# A nanobody against Streptomyces DNA primase

A tryptophan on a helix marks this site on DNA primase from Streptomyces. Around it lie a tyrosine, several glycines and alanines, loops bearing glutamates, and a second helix that presents arginines and leucine.

Target sequence: MTAQERAHAVAHWLLCAAEDVEAAQRHWREGGAALLACGRLFAAIRLPGHLLRAAAGTRNPGELDAYVWGALEGGPVIADPHADHYYALTPASTAWSLGDKGPGGVAVLGRGCYLGVPSPFPEVPQLRAYWAVPMESAGELCDPRLVRRLVQRGVSCLAAVDANAR

Starting nanobody (VHH): EVQLVESGGGVVQPGGSLRLSCAASGSISSINIMAWYRQAPGKQRELVALIFSSGKTKSADSVKGRFTISRVNAKDTVYLQMNSLRPEDTALYYCYMKDPFDPLGKDYWGQGTLVTVSS

In silico complex, binder last:
Amino acid sequence: MTAQERAHAVAHWLLCAAEDVEAAQRHWREGGAALLACGRLFAAIRLPGHLLRAAAGTRNPGELDAYVWGALEGGPVIADPHADHYYALTPASTAWSLGDKGPGGVAVLGRGCYLGVPSPFPEVPQLRAYWAVPMESAGELCDPRLVRRLVQRGVSCLAAVDANAR
Amino acid sequence: EVQLVESGGGVVQPGGSLRLSCAASGSISSINIMAWYRQAPGKQRELVALIFSSGKTKSADSVKGRFTISRVNAKDTVYLQMNSLRPEDTALYYCYMKDPFDPLGKDYWGQGTLVTVSS
């Protein structure tokens, strides 16, 4: 299957979460993000950028995206640089429980939430939000256990930084 | 100190098969990524195949359907089964292992095992 065929399959799957398919496709053509409903086909875990930078030990966006790719084993992640948030797409049934005190800004976007999703087509500009890790096949999602482990890593690294600053 | 030890390289005729293996010496408790890279003379090192601890794999288009990567987590061992070998597969093959959750941790590279495909 070619990269173009994969992108079409991904787009078709994502659009099943659009309440207005024509608007979603228009936003993608314009380089924007399509507003997709969470809670039926997928949920998302919102991760603060500072948490991910602490986990990865880098401020370089390309290095951060590569780290996230490895840590989540290629699971799809959207970056919103203006809000400094990352969204790991997870199964719609995702429930989140942190084994220690969780950081502010980590949240699960489920039913009743919407997520701005950039175009899956590689030739279309991603002007607002972009795929830090693209969805490579329709319905591919992150393992929530890996996302939890990544969050716990970030929390531990932030705690070490705070202890050293004192 | 952890060392990666490759084996299985050699000389083979076109259409032949080889199986590469690589084992880590010492204890590595959290390697999530194991991979094979190759470097042909005059070319840049390239990813051949990669396997995550989950068993999920990725491979270069040039080897899909011919090469199969596998791993045994309990032994920190990765394999590359190479079938239908072609002269363009001639290269030095490097084993690679990494913990993706420790970006300050060491990438582990083997010294390489030579694969030559010629009549």
């Amino acid at each position: 299957m070619t990269a173009q065929e994969r992108a079409h399959a991904v787009a078709h799957w994502l659009l099943c979460a659009a309440e207005d398919v024509e608007a979603a496709q228009r936003h993608w053509r314009e380089g924007g993000a399509a507003l997709l409903a969470c809670g039926r086909l997928f949920a998302a875990i919102r991760l603060p950028g500072h948490l991910l930078r602490a986990a990865a030990g880098t401020r370089n966006p390309g290095e951060l995206d590569a780290y996230v790719w490895g840590a989540l084993e290629g699971g799809p992640v959207i970056a919103d640089p203006h809000a400094d948030h990352y969204y790991a797409l997870t199964p719609a049934s995702t429930a989140w429980s942190l084994g220690d005190k969780g950081p502010g800004g980590v949240a699960v976007l489920g039913r009743g939430c919407y997520l701005g999703v950039p175009s899956p087509f590689p030739e279309v500009p991603q002007l607002r939000a972009y795929w830090a890790v693209p969805m490579e096949s329709a319905g591919e999602l992150c393992d929530p256990r890996l996302v939890r482990r990544l969050v716990q890593r970030g929390v531990s690294c932030l705690a070490a930084v705070d202890a050293n600053a004192r | 100190e952890v060392q990666l030890v490759e084996s299985g390289g050699g000389v083979v005729q076109p259409g032949g098969s080889l199986r590469l293996s690589c084992a880590a010496s010492g204890s590595i408790s959290s390697i999530n990524i194991m991979a094979w890279y190759r470097q042909a003379p005059g070319k840049q090192r390239e990813l051949v195949a990669l396997i995550f601890s989950s068993g999920k794999t990725k491979s270069a288009d040039s080897v899909k359907g011919r090469f199969t990567i596998s791993r045994v987590n309990a032994k920190d061992t990765v394999y590359l089964q190479m079938n239908s070998l072609r002269p363009e597969d001639t290269a030095l093959y490097y084993c690679y292992m990494k913990d993706p959750f420790d970006p300050l941790g060491k990438d582990y590279w083997g010294q390489g095992t030579l694969v030559t495909v010629s009549s």

All structures here are computed, so every effect on binding is a prediction and not a measurement. Numbering is sequential along each chain and follows no antibody scheme.

In the starting design, the binder's CDR2 surrounds that tryptophan, W69, with L50, F52 and K58. Binder S53 and S54 hydrogen-bond to target E73, while K56 and K58 form salt bridges with target E140 and E136, respectively. In CDR3, P100 rests on target G70, and F101 lies against target A71, R149 and L150. A script chooses the changes, and each mutant is made from and compared with the best design so far, called the parent.

## CDR3 and the serines of CDR2

The first mutant carries L104S in CDR3, and the predicted effect is strongly positive. Neither leucine nor serine keeps a steady contact with the target, so the benefit is probably indirect, perhaps from putting a polar group at an exposed loop position. Elsewhere, binder I33 now meets target G70, the S54 backbone bonds to target E73, and K56 bonds to the backbone of target G74. This mutant becomes the parent.

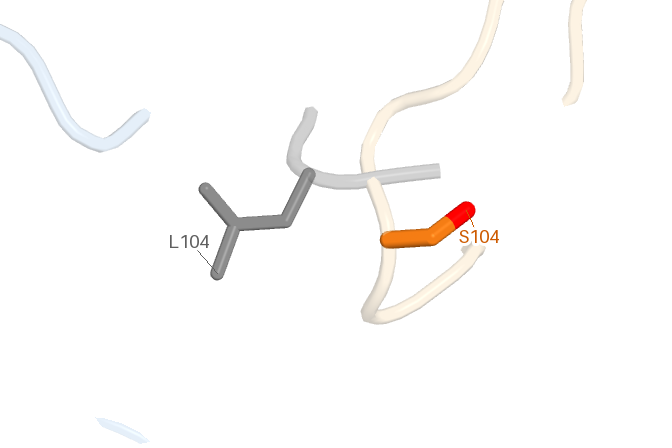
L104S with the old binder laid onto the new pose, the old side chain gray and the new one orange; target residues, otherwise blue, are too distant to be drawn. These views use one predicted model apiece and draw its polar contacts as dashes; only those that persist from model to model count as bonds in the text.

Combining S54F in CDR2 with D102N in CDR3 has a strongly negative predicted effect. F54 reaches target L146 but lacks the hydroxyl that bonds to target E73. N102 only grazes target R153, where D102 makes a backbone hydrogen bond, and the hold on target Y67 passes from binder P100 to F101 and P103. Either change could be responsible, and neither is kept.

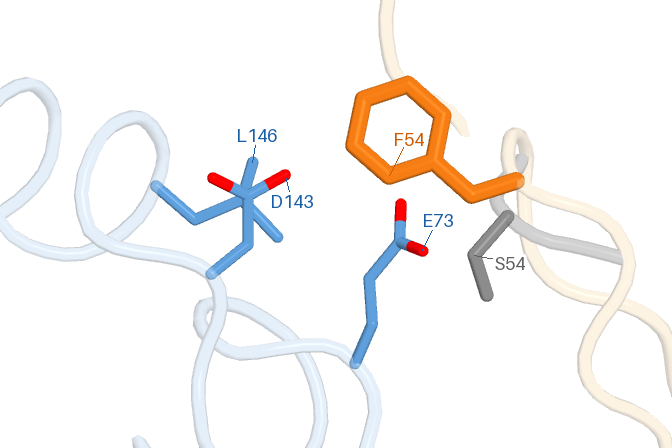
S54F beside target E73, D143 and L146.

For P100A with D107E, both in CDR3, the predicted effect is positive. Proline touches target Y67 and A71, whereas alanine settles on target G70. The backbone bond to Y67 moves to binder F101, which also trades packing on target A71 for R153. A small side chain may let the loop sit more comfortably on the helix, though D107E could contribute despite making no lasting contact. Both changes enter the parent.

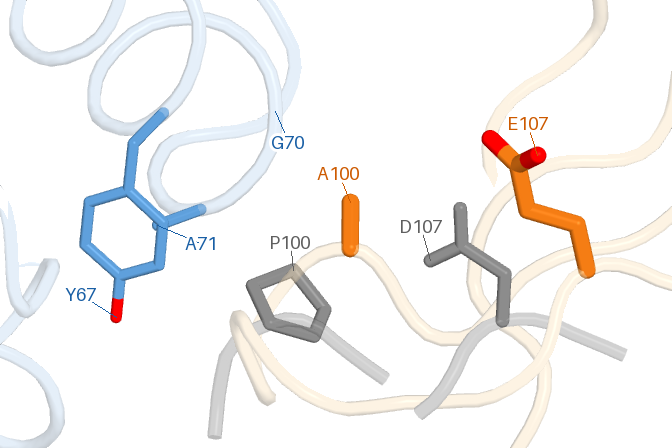
P100A and D107E, with target Y67, G70 and A71.

Restoring proline through A100P, together with S104D, gives a negative predicted effect. P100 takes back the bond to target Y67, and binder F101 loses both that bond and its packing against target R153. Position 104 stays clear of the target. The reversal points toward the proline, although this pair does not isolate it.

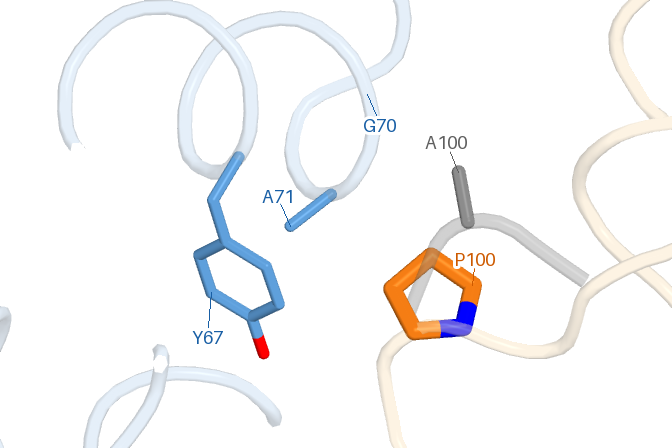
A100P against target Y67, G70 and A71.

## CDR1 and CDR2 around target W69 and E73

The mutant with N32I in CDR1 and F52Y in CDR2 shows a strongly negative predicted effect. In the parent, N32 hydrogen-bonds to target E73 and the G70 backbone, and F52 lies across target W69, E73 and G74. Isoleucine cannot make those side-chain bonds, and tyrosine adds a hydroxyl to a packed ring. The mutant cannot be placed reliably on the target, however, so its contacts are unknown.

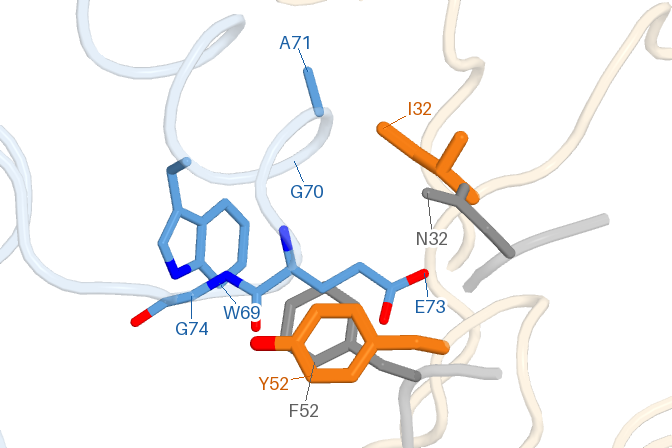
F52Y and N32I near target W69, G70, E73 and G74.

When K56R in CDR2 accompanies A100P, the predicted effect is strongly negative. Arginine keeps the salt bridge to target E140 and the bond to the G74 backbone, and adds one to the E73 backbone. The evident losses are in CDR3, where F101 lets go of target Y67 and R153, and P103 leaves target A56. That makes proline the likelier cause, without clearing arginine.

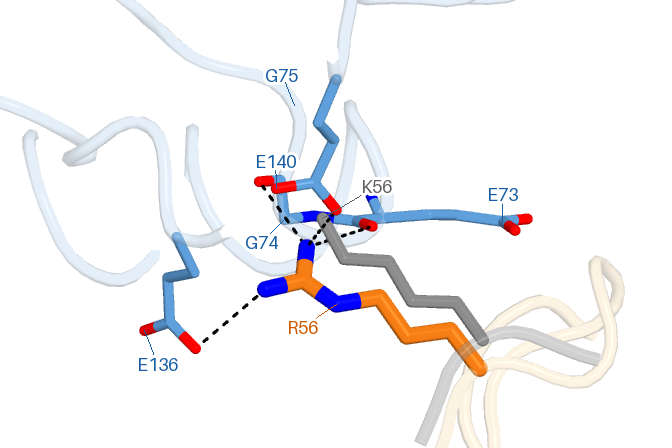
K56R among target E73, G74, E136 and E140.

S53A and S54Y together, in CDR2, are predicted to be about neutral. Both serine hydroxyls disappear, but the backbone at each position bonds to target E73, and Y54 extends onto target D143 and L146. The new packing may offset the lost side-chain bonds, or those bonds may matter little. The parent keeps its serines.

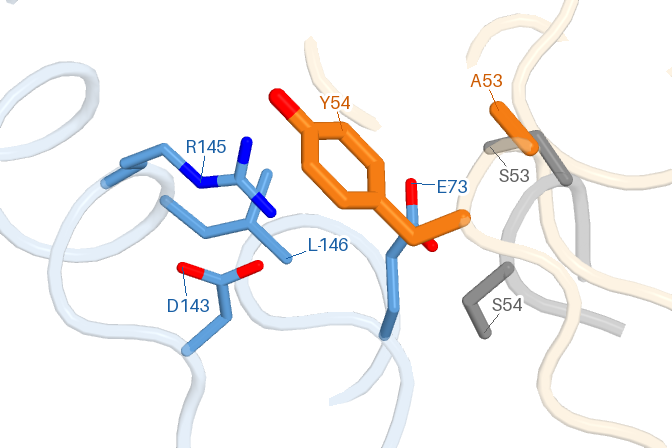
S54Y and S53A with target E73, D143, R145 and L146.

N32T alone also leaves the prediction essentially unchanged and is not carried forward. The shorter threonine loses asparagine's hydrogen bonds to target G70 and E73, while salt bridges appear from binder K58 to target E140 and from binder D61 to target R6. The bonds from this CDR1 position therefore look replaceable.

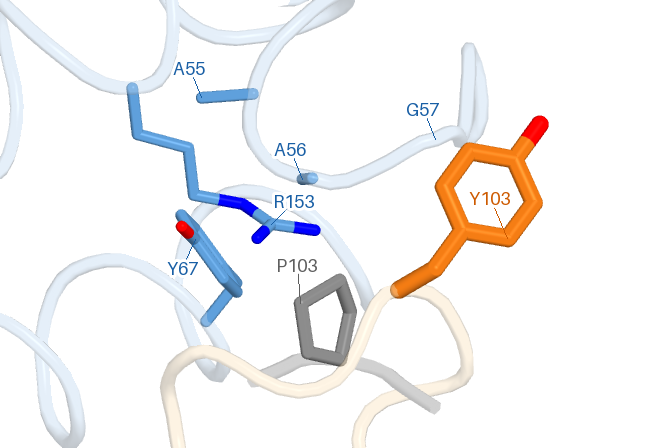
N32T next to target G70 and E73.

A strongly negative predicted effect follows from pairing F52Y with P103Y. The parent's P103, in CDR3, nestles among target A56, Y67 and R153, where a tyrosine may be too bulky, and F52 covers target W69 on the CDR2 side. No dependable pose emerges for the mutant, so contacts cannot divide the blame.

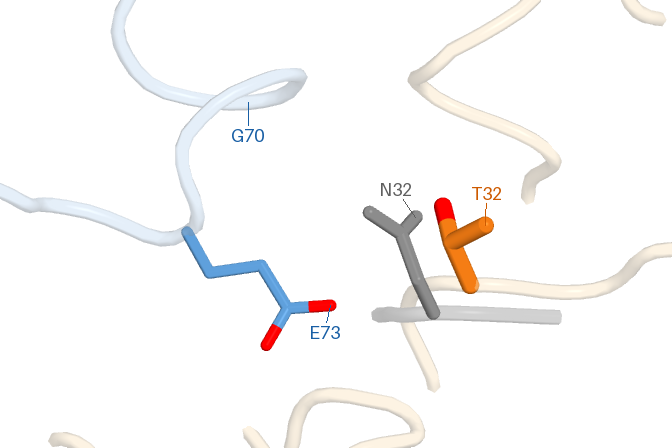
P103Y amid target A55, A56, G57, Y67 and R153.

With F52L and K56R, both in CDR2, the predicted effect is strongly negative. Leucine still touches target W69 and E73, and arginine still pairs with target E140, but the binder shifts and its S53 and S54 lose their hydrogen bonds to E73. New contacts, including binder L50 on target A66, evidently do not compensate. The flat ring at 52 may help hold CDR2 in register, though arginine could share in the shift.

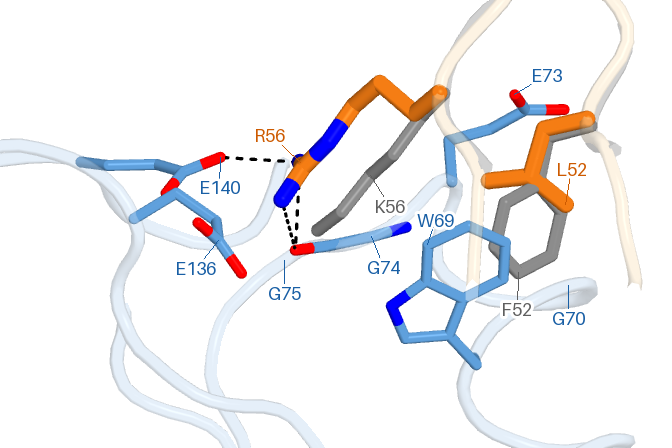
K56R and F52L, with the old binder laid onto the new pose, near target W69, E73, G74 and E140.

On its own, F52Y has a negative predicted effect. Tyrosine stays against target E73 but no longer packs with W69 or G74, and binder K58 also comes away from W69. Since the only difference is a hydroxyl, this spot seems to suit a ring without a polar tip.

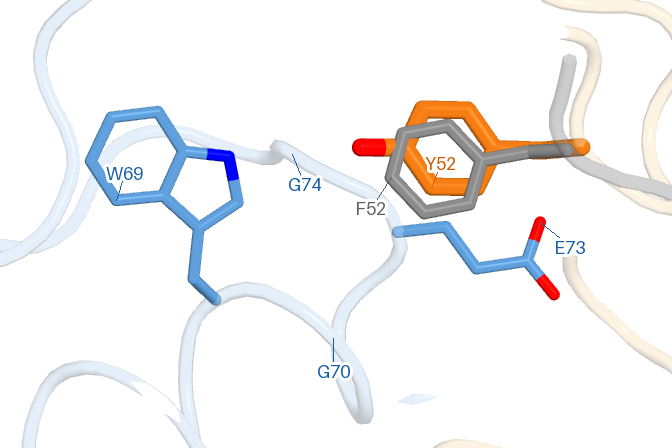
F52Y facing target W69, G70, E73 and G74.

Placing two tyrosines in CDR1, N32Y and I33Y, makes the predicted effect strongly negative. Y33 packs against target W69, which isoleucine only brushes, but Y32 forms no stable contact. Binder K58 leaves W69, and the S54 backbone loses its bond to target E73. Because N32T sheds the bonds at 32 without penalty, crowding by the large rings is a more plausible cause than the loss of asparagine.

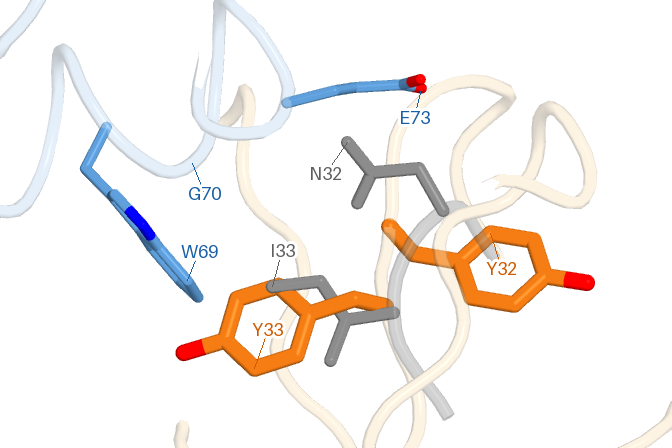
N32Y and I33Y alongside target W69, G70 and E73.

## The arginine-bearing helix and the CDR1 edge

The predicted effect of K56N with F101R is negative. Asparagine bonds to the backbone of target E73 but cannot replace the salt bridge to target E140. In CDR3, phenylalanine's packing on target R149, L150 and R153 gives way to an arginine whose positive charge sits near R149. Lost attraction and added repulsion are both credible explanations, and this mutant does not separate them.

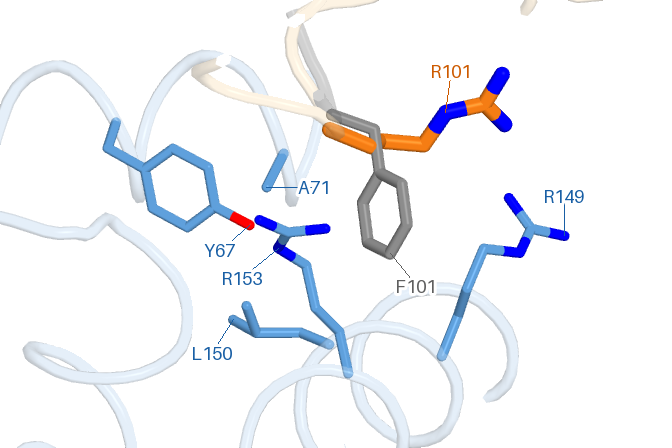
F101R with target Y67, A71, R149, L150 and R153.

I31F and I33L, both in CDR1, have a positive predicted effect. L33 makes firmer contact with target W69 than isoleucine does, while position 31 has no steady partner before or after. Binder K58 leaves W69, and F101 adds contact with target A71. Leucine's different branching may fit the indole better, but an indirect contribution from F31 remains possible. The pair is carried forward into the parent.

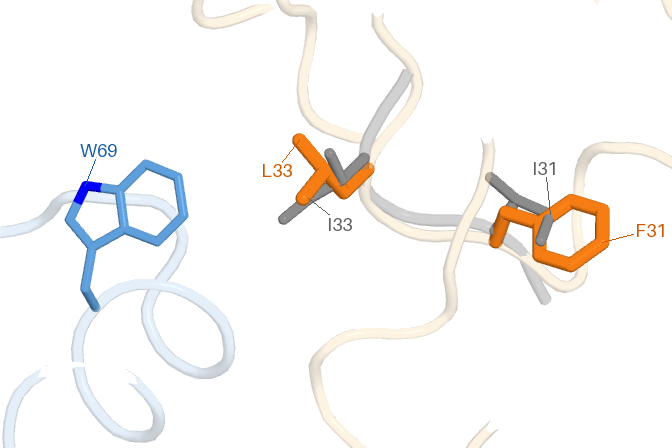
I33L and I31F, with target W69.

## The CDR2 turn and the contact at target G70

For S54K, the predicted effect is roughly neutral, and the parent is retained. Lysine keeps the backbone bond to target E73 and lies against that residue without forming a salt bridge. Binder K56 gains one with target E136. As with Y54, the result suggests that the serine hydroxyl is dispensable.

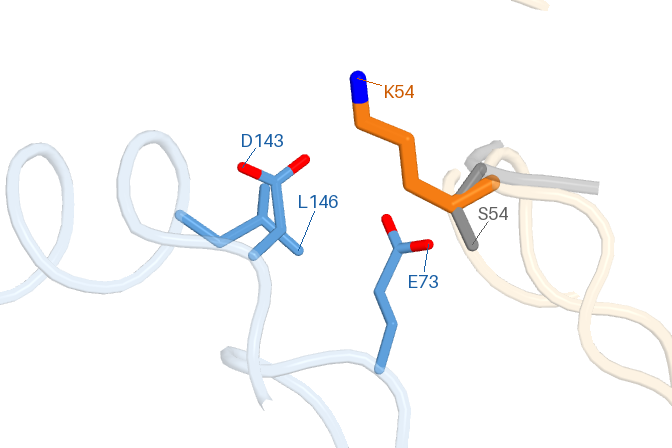
S54K near target E73, D143 and L146.

The mutant combining S54P and A100V has a strongly negative predicted effect. Proline has neither a hydroxyl nor a backbone NH, and position 54 loses its hold on target E73. Valine still rests on target G70, but binder N32 no longer bonds there. Disruption of the CDR2 turn is a reasonable inference, though the extra bulk at 100 may also cost something.

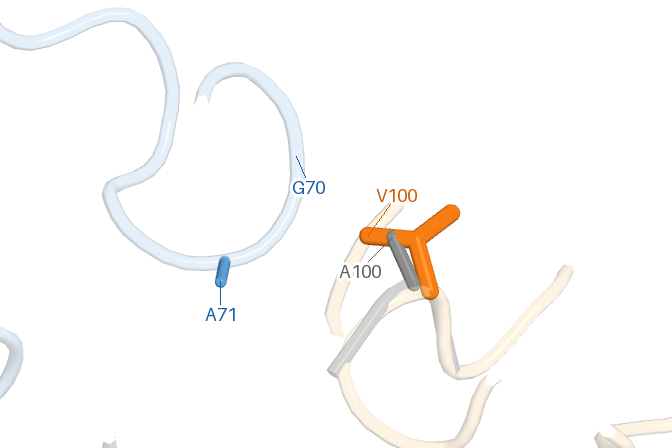
A100V over target G70 and A71.

F52H, a single change, produces a strongly negative predicted effect. The parent's phenylalanine packs against target W69 and E73, whereas modelling finds no trustworthy placement for the mutant and so offers no contacts to compare. Histidine is smaller and more polar, which fits the preference for a nonpolar ring inferred from F52Y.

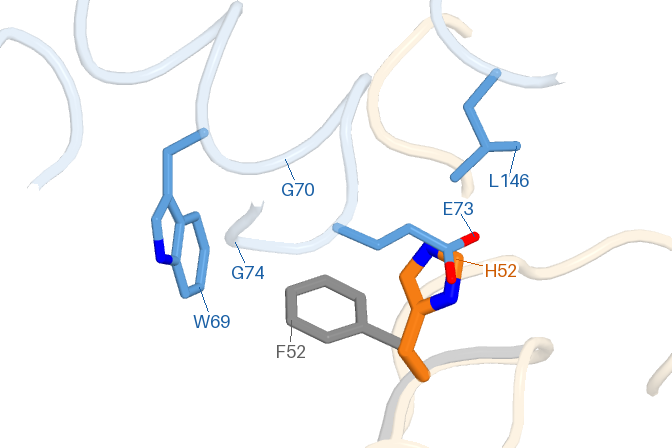
F52H laid onto the parent's pose, with target W69, G70, E73, G74 and L146.

Taken alone, A100P is strongly negative in its predicted effect. Proline touches target G70 just as alanine does, and the losses appear farther away: binder N32, S54 and K56 give up hydrogen bonds to target G70, E73 and G74, respectively. Alanine is thus favored over proline in this parent. Since the lost contacts vary among the proline mutants, the rigid ring may act by altering how the binder sits as a whole.

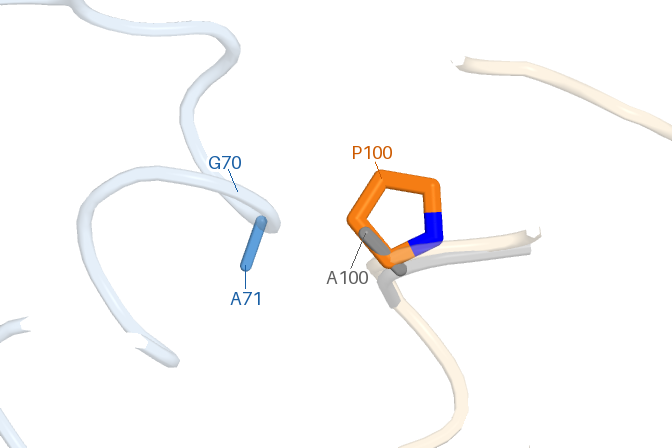
A100P beside target G70 and A71.

## The whole interface

The best design is the parent formed by I31F and I33L, which also carries P100A, L104S and D107E. Relative to the start, the predicted effect is strongly positive, and the interface is modelled with confidence.

Final sequence: EVQLVESGGGVVQPGGSLRLSCAASGSISSFNLMAWYRQAPGKQRELVALIFSSGKTKSADSVKGRFTISRVNAKDTVYLQMNSLRPEDTALYYCYMKDAFDPSGKEYWGQGTLVTVSS

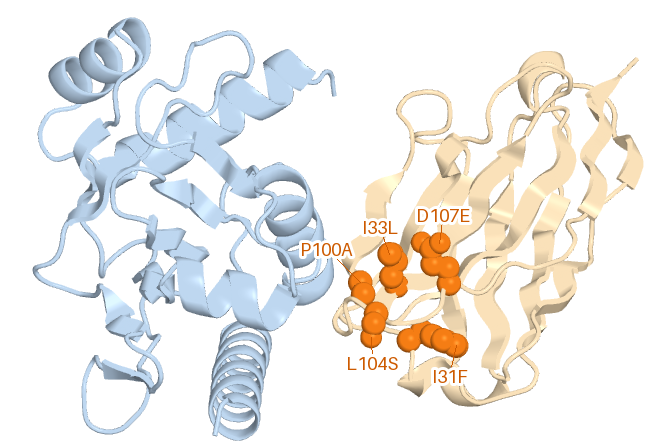
The final complex, with the target pale blue, the binder pale orange and the side chains that differ from the start as orange spheres.

The predictions favor a nonpolar cover for target W69, built from binder L33, L50 and F52. Phenylalanine is preferred at 52, where tyrosine and histidine are each unfavorable alone and leucine is unfavorable in combination. Along the target's acidic loops, the favored design has a backbone at 54 that can bond to target E73, with some freedom in the side chain, and lysines at 56 and 58 that pair with target E140 and E136. Binder N32 bonds to target G70, though threonine serves about as well.

In CDR3, the predictions favor a small alanine at 100 over target G70. They also favor keeping an uncharged aromatic at 101 against target A71, R149, L150 and R153, with its backbone bonded to Y67, and a compact proline at 103 among target A56, Y67 and R153. Serine is much preferred to leucine at 104, even without direct contact.

The clearest things to avoid are proline at 100 and polar rings at 52. Paired changes also argue, less firmly, against proline at 54, twin tyrosines at 32 and 33, replacing the lysine at 56, a bulky ring at 103, and a positive charge at 101 facing the target's arginines.